Reading a minibinder's interface with RuvA, mutation by mutation

The target is bacterial RuvA, a subunit of the Holliday junction branch migration complex: MIEFIEGVLTAKSPSDAVVQVGGMGIRGAISLTTYDDLPATGQTIRLWTHLQLRDEELSLFAFSTQEERWLFQQLISVNGVGPKLAMVALSAAKPDVIRRAVAEGDSDRLKSIPRIGSKIAERIVLELKKKFSTSIPDFGAKVTTAGGDSAEAISALCALGFTRVEAEKAVDGAVKRGGKGVEELLRLALRAG

The starting design is a minibinder of 81 residues: QFVDLKNFDEDEPKRLQEEFEARLQRVLNGEDDDDDDDDDPEERRRRRRGSEGSPFYNEYVRRSQPAFRRWIAELQAQAAQ

The predicted pose of the binder on its target:
Amino acid sequence: MIEFIEGVLTAKSPSDAVVQVGGMGIRGAISLTTYDDLPATGQTIRLWTHLQLRDEELSLFAFSTQEERWLFQQLISVNGVGPKLAMVALSAAKPDVIRRAVAEGDSDRLKSIPRIGSKIAERIVLELKKKFSTSIPDFGAKVTTAGGDSAEAISALCALGFTRVEAEKAVDGAVKRGGKGVEELLRLALRAG
Amino acid sequence: QFVDLKNFDEDEPKRLQEEFEARLQRVLNGEDDDDDDDDDPEERRRRRRGSEGSPFYNEYVRRSQPAFRRWIAELQAQAAQ
């Protein structure tokens, strides 16, 4: 598996990106979520990748974040969800939104994704809900900036036994109520939940 | 390289727009072959009807069309150099 590609972004479209790596131009299929994150061509970027072999055809999928790639890999593990459908899902909503819908068992919300019907939405929930509710990989280094206060508060709640989804909801609520800094975010999140 | 800028004429933006709209409709209708879909046409039709006008369906359409239009505009600017 190629973990990532890193180099100059030489071309982009809403469906593909080309990264120059030494003497090679490497083309990856992308979602609209990744497309929106891409800088102007000519800049150096890193894209996280998934190499797919299907029917003797190699396809490279590329993602701006490890979270998006992880979610893609989880989605395609479900029977009835192929790579193109997973890319449609990641284009219809950001990874965080999809992950929460799955963790909450909200199959009605998943059905709103183009080409996802009742059968596929229920299968996604059946197979992924527990994983998304209880154990989600940490995709980042620790971040201590203002945005990092929310991430640190979420991590602390998870260490106290909250699921990732519960912790995210609680911290989101604390931020909306004006909480600032990790300690206040935790105080507010624990009172609400 | 998705588009050949050396041969980018005045009609290329319209052709790209038409191609993208056709692709968009194939995705929305479930006519893409690489998924593990059932071969049941009634279920496919039900999925399409059930999702139209919903938040994620609307968001997918809302995001894809402007992104494509912006991309075409960027190609036009590059070709004019």

The site includes a largely nonpolar patch around target Val88, Ala92 and Pro114, along with the positively charged target residues Lys84, Arg115 and Lys119. The binder meets it with three helices and an aspartate-rich loop, and its third helix extends to target Pro14 and Tyr35. All structures and binding effects here are inferred by computation, not observed. Each step tests one mutation against the baseline, the best design so far.

1. Isoleucine goes in place of Tyr60, a third-helix residue that rests against target Val88, Ser91, Ala92 and Pro114. The variant underperforms in silico. It cannot be placed reliably on the target, so its contacts are unknown, but a shorter, branched side chain may fail to cover the patch that the ring spans.

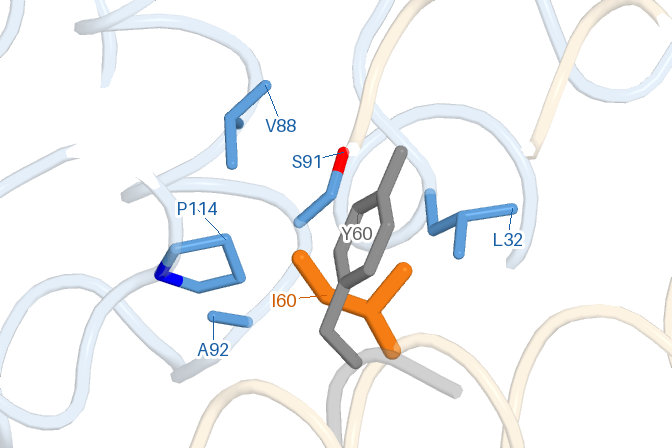
Isoleucine (orange) in place of Tyr60 (gray), with target Leu32, Val88, Ser91, Ala92 and Pro114 in blue. The close-ups each come from a single predicted structure, whose polar contacts are dashed; some don't hold up in repeat predictions, and the text doesn't count them.

2. The second helix takes tyrosine in place of Glu43, which only grazes target Lys119. The calculation favors this mutation, and it joins the baseline. Tyr43 lies against target Pro114 and Arg115, while binder Asp38 gains contact with target Gly80. A ring on proline and the arginine stem probably buries more surface than the glutamate does.

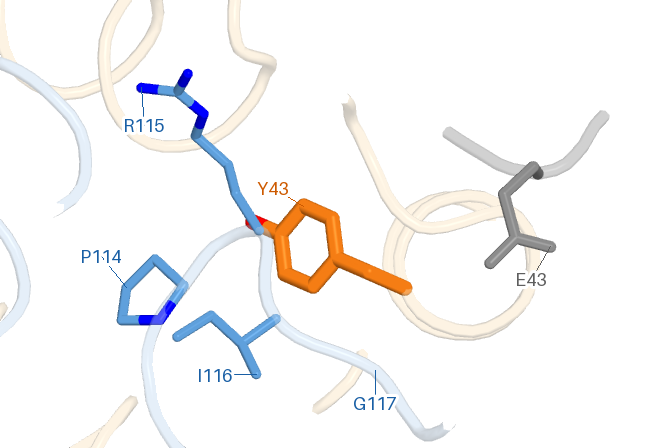
Tyrosine in place of Glu43, with the old binder overlaid on the new pose beside target Pro114, Arg115, Ile116 and Gly117.

3. Next comes asparagine in place of Asp40, a loop residue that nestles against target Gly117, Lys119 and Ile120 and hydrogen-bonds to their backbone. The design ranks lower. Asn40 holds no lasting contact, and binder Tyr43 loses target Pro114, although contacts appear elsewhere. Backbone NH groups at the start of a helix welcome a negative charge, which may explain why the neutral amide falls short.

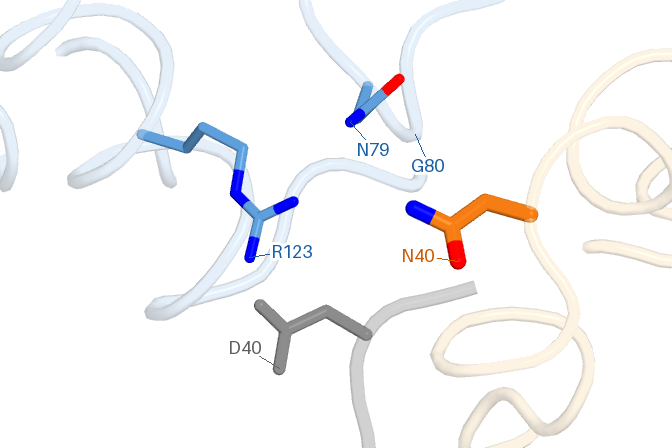
Asparagine in place of Asp40, overlaid in the new pose with target Asn79, Gly80 and Arg123.

4. Serine in place of Asp40 alters the same partner of target Gly117, Lys119 and Ile120. This is predicted to be deleterious. Serine keeps none of those contacts, and binder Asp38 and Ser54 each lose an interaction too. As with asparagine, hydrogen-bonding ability without the charge seems insufficient.

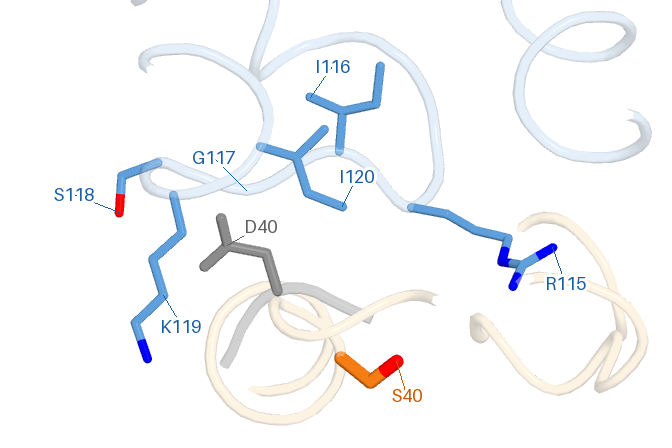
Serine in place of Asp40, with the target stretch from Arg115 to Ile120.

5. The loop receives leucine in place of Asp39, which forms a salt bridge with target Arg115. The calculation disfavors the change. Leucine finds no stable partner, and binder Ala67 loses target Pro14. Giving up a charge pair without gaining nonpolar contact is the likely cost.

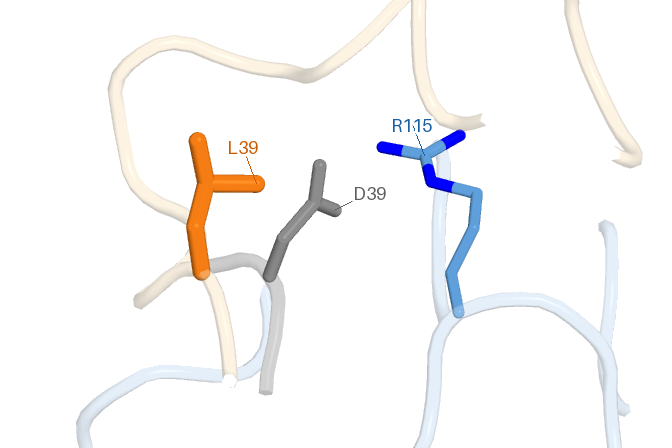
Leucine in place of Asp39, with target Arg115.

6. Proline goes in place of Val27, a first-helix residue that touches target Val88. The variant ranks far lower, and no trustworthy bound arrangement emerges. Proline lacks the backbone NH that a helix uses for hydrogen bonding, so it may distort the binder as well as disturb a nonpolar contact.

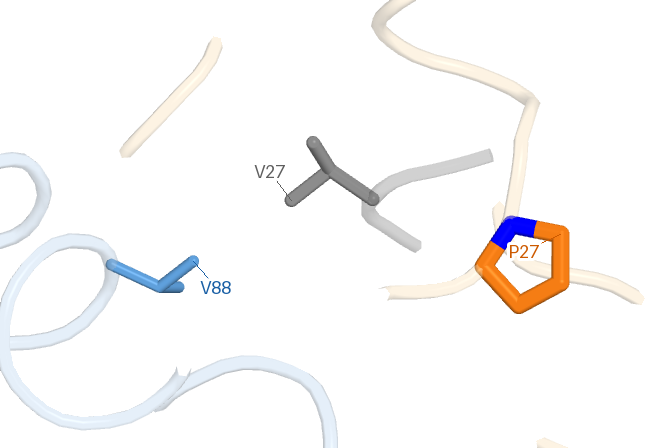
Proline in place of Val27, with the variant overlaid on the earlier pose beside target Val88.

7. This step puts asparagine in place of Arg23, which brushes target Ser15 from the first helix. It underperforms in silico. Asn23 makes no persistent contact; binder Asp34 gains a salt bridge to target Lys84, while binder Ala67 loses target Pro14. These shifts offer no clear explanation, though asparagine's poor helix propensity could contribute.

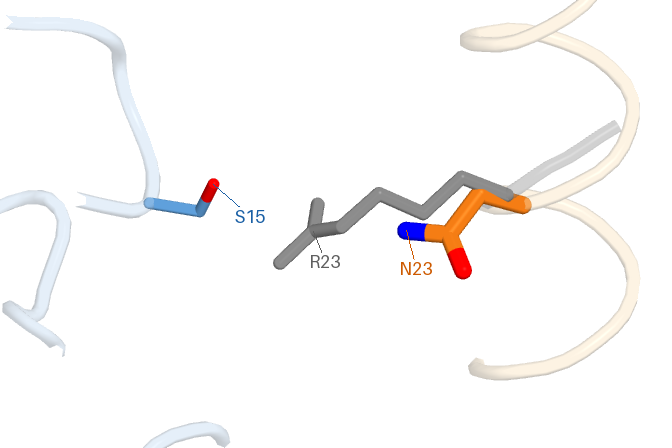
Asparagine in place of Arg23, with target Ser15.

8. Lysine stands in place of Arg46, a second-helix residue that hydrogen-bonds to the backbone of target Lys111. The mutation is disfavored by the calculation. Lys46 loses that bond, although binder Glu74 picks up a salt bridge to target Lys12. Since the charge is preserved, the reach and geometry of arginine's guanidinium group probably matter.

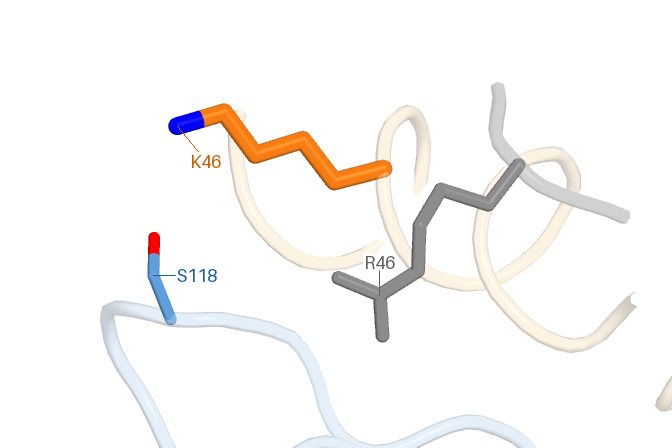
Lysine in place of Arg46, overlaid in the new pose with target Ser118.

9. Glutamate goes in place of Asp37, which hydrogen-bonds from the loop to the backbone of target Gly82 and forms a salt bridge with target Arg115. The predicted effect is deleterious. Glu37 merely skims target Gly80, suggesting that one extra methylene carries the carboxylate out of register with both partners.

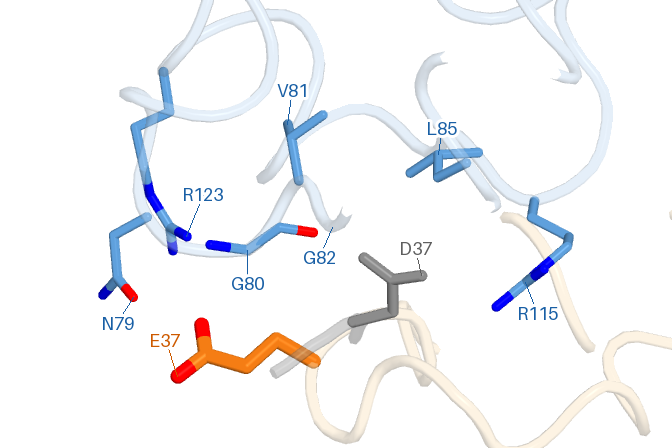
Glutamate in place of Asp37, with target residues including Gly80, Gly82 and Arg115.

10. The first helix takes arginine in place of Gln17, which has no regular contact with RuvA. The design ranks lower. Arginine has none either, but binder Ser54 loses its hydrogen bond to target Ser112, and binder Ala67 loses target Pro14. The effect appears indirect, and its cause is unclear.

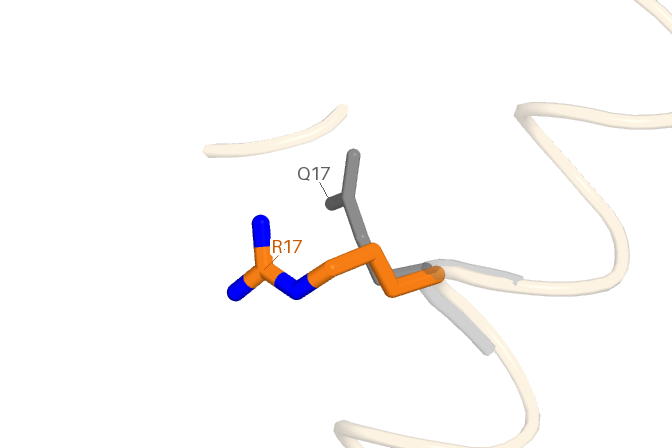
Arginine in place of Gln17, with no target residue near enough to draw.

11. Next is tryptophan in place of Glu42, a second-helix residue that hydrogen-bonds to the backbone and side chain of target Ser118. The variant underperforms in silico. Tryptophan settles on nothing, and binder Tyr43 loses target Pro114, though binder Asp33 reaches target Arg115. The bulky ring presumably cannot replace a hydrogen-bond acceptor at this polar spot.

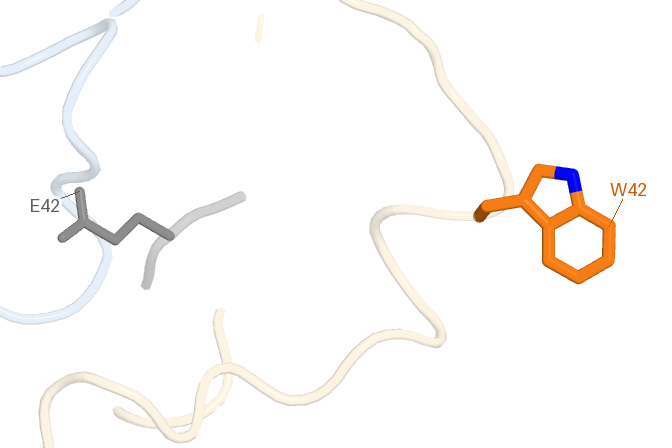
Tryptophan in place of Glu42, overlaid in the new pose with no target residue near enough to draw.

12. Tyrosine goes in place of Asp34, a loop residue that sits against target Pro83 and Lys84 and hydrogen-bonds to the lysine's backbone. The calculation disfavors it. Tyr34 only grazes that lysine, and binder Asp38 and Tyr43 lose the packing gained in step 2. A small acid likely suits this basic spot better than a large ring.

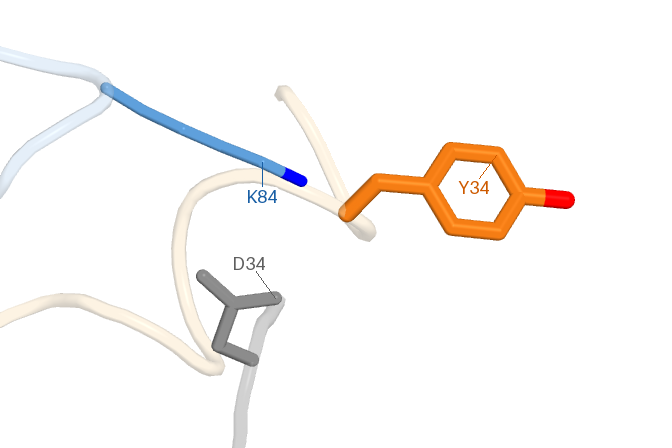
Tyrosine in place of Asp34, overlaid in the new pose with target Lys84.

13. The loop before the third helix takes glycine in place of Ser54, which touches target Ser112 and hydrogen-bonds to its backbone. The variant outperforms the baseline in silico and replaces it, keeping Tyr43. Gly54 hardly meets target Ser112, but binder Asp32 and Asp37 gain interactions with target Arg115, and binder Glu42 settles against target Ser118. Glycine's backbone freedom may let other parts of the binder seat better.

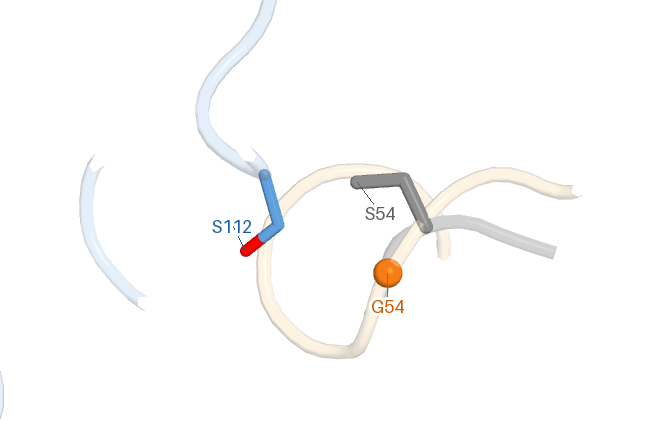
Glycine in place of Ser54, with target Ser112.

14. Glutamine goes in place of Arg47, a second-helix residue that touches target Arg115, Ile116 and Gly117 in the starting design but has no stable contact in the baseline. The mutation is predicted to be deleterious. Gln47 hydrogen-bonds to the backbone of that stretch, yet binder Asp37 loses its hold on target Gly82 and Arg115 and shifts to target Gly80. The new bonds may displace more valuable ones.

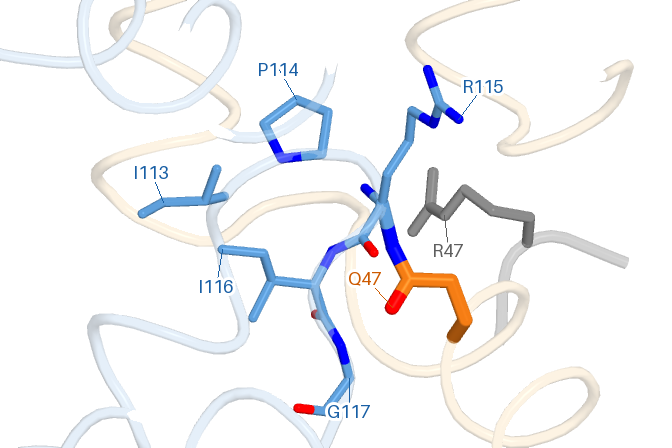
Glutamine in place of Arg47, overlaid in the new pose with the target stretch from Ile113 to Gly117.

15. This step puts glutamine in place of Glu19, a first-helix residue with no lasting target contact. The ranking is essentially unchanged, and the baseline stays. Gln19 is equally unengaged, so the charge here seems to matter little.

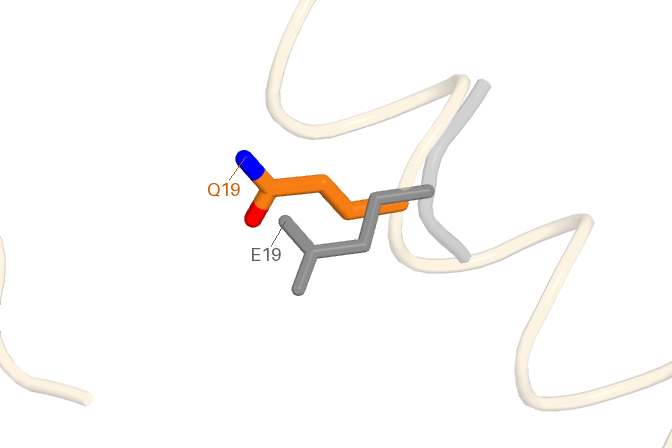
Glutamine in place of Glu19, with no target residue near enough to draw.

16. Serine in place of Asp40 returns, now on the Gly54 baseline, where the aspartate still bonds to the backbone of target Gly117, Lys119 and Ile120. It again ranks lower. Ser40 just brushes target Asn79, and binder Asp38 loses its bonds to target Gly80 and Lys119. New contacts elsewhere apparently cannot make up for the missing carboxylate.

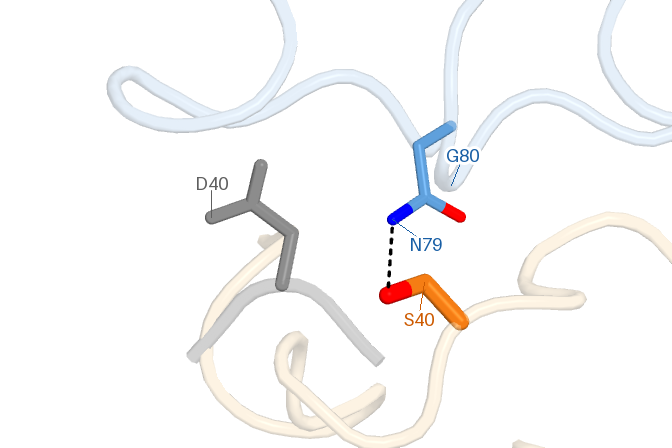
Serine in place of Asp40, overlaid in the new pose with target Asn79 and Gly80.

17. The third helix takes phenylalanine in place of Tyr57, whose backbone hydrogen-bonds to that of target Ser112. The change is predicted to be neutral and is not kept. Phe57 retains the bond and touches target Pro114, while binder Asp34 and Tyr43 gain hydrogen bonds. The hydroxyl looks dispensable, and the added contacts bring no clear computed benefit.

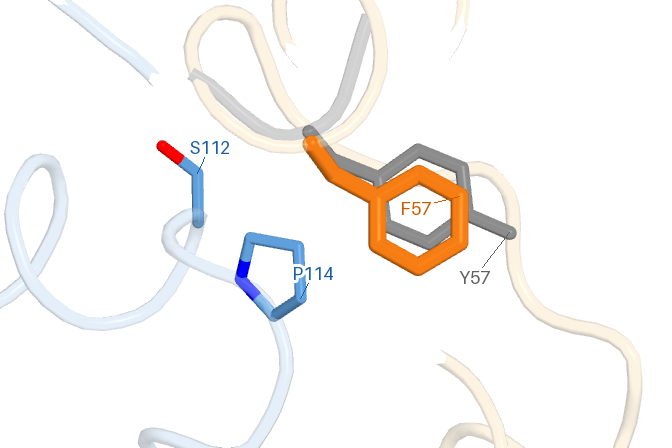
Phenylalanine in place of Tyr57, with target Ser112 and Pro114.

The best design carries tyrosine in place of Glu43 and glycine in place of Ser54. It ranks far higher than the start, and its interface is predicted with moderate confidence.

Its sequence is: QFVDLKNFDEDEPKRLQEEFEARLQRVLNGEDDDDDDDDDPEYRRRRRRGSEGGPFYNEYVRRSQPAFRRWIAELQAQAAQ

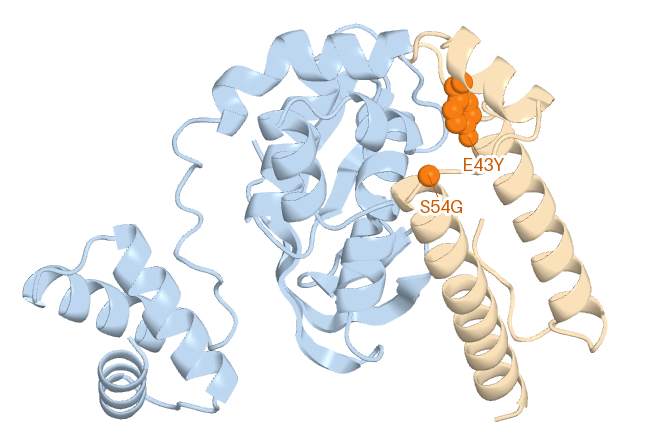
The final complex, with the target pale blue, the binder pale orange, and binder Tyr43 and Gly54 as orange spheres.

The predictions favor a binder that offers RuvA precisely placed acids. Binder Asp40 meets the target backbone around Gly117 to Ile120, while binder Asp34, Asp37, Asp39 and Glu42 engage nearby basic and polar groups. Every replacement tried at these positions ranks lower, even glutamate at 37.

They also favor aromatic rings on the nonpolar patch: binder Tyr43 on target Pro114, and binder Tyr60 across target Val88, Ala92 and Pro114. Binder position 57 accepts tyrosine or phenylalanine, 46 prefers arginine to lysine, and 54 prefers glycine to serine. Binder Phe56, Arg63 and Trp71 extend the modelled interface, though no mutation tests them.

The calculations argue against neutralizing the interface acids, trading them for bulky side chains, or putting proline at position 27 of the first helix. They also suggest judging each new contact by what happens around it, since a local gain can come with a loss in the acidic loop.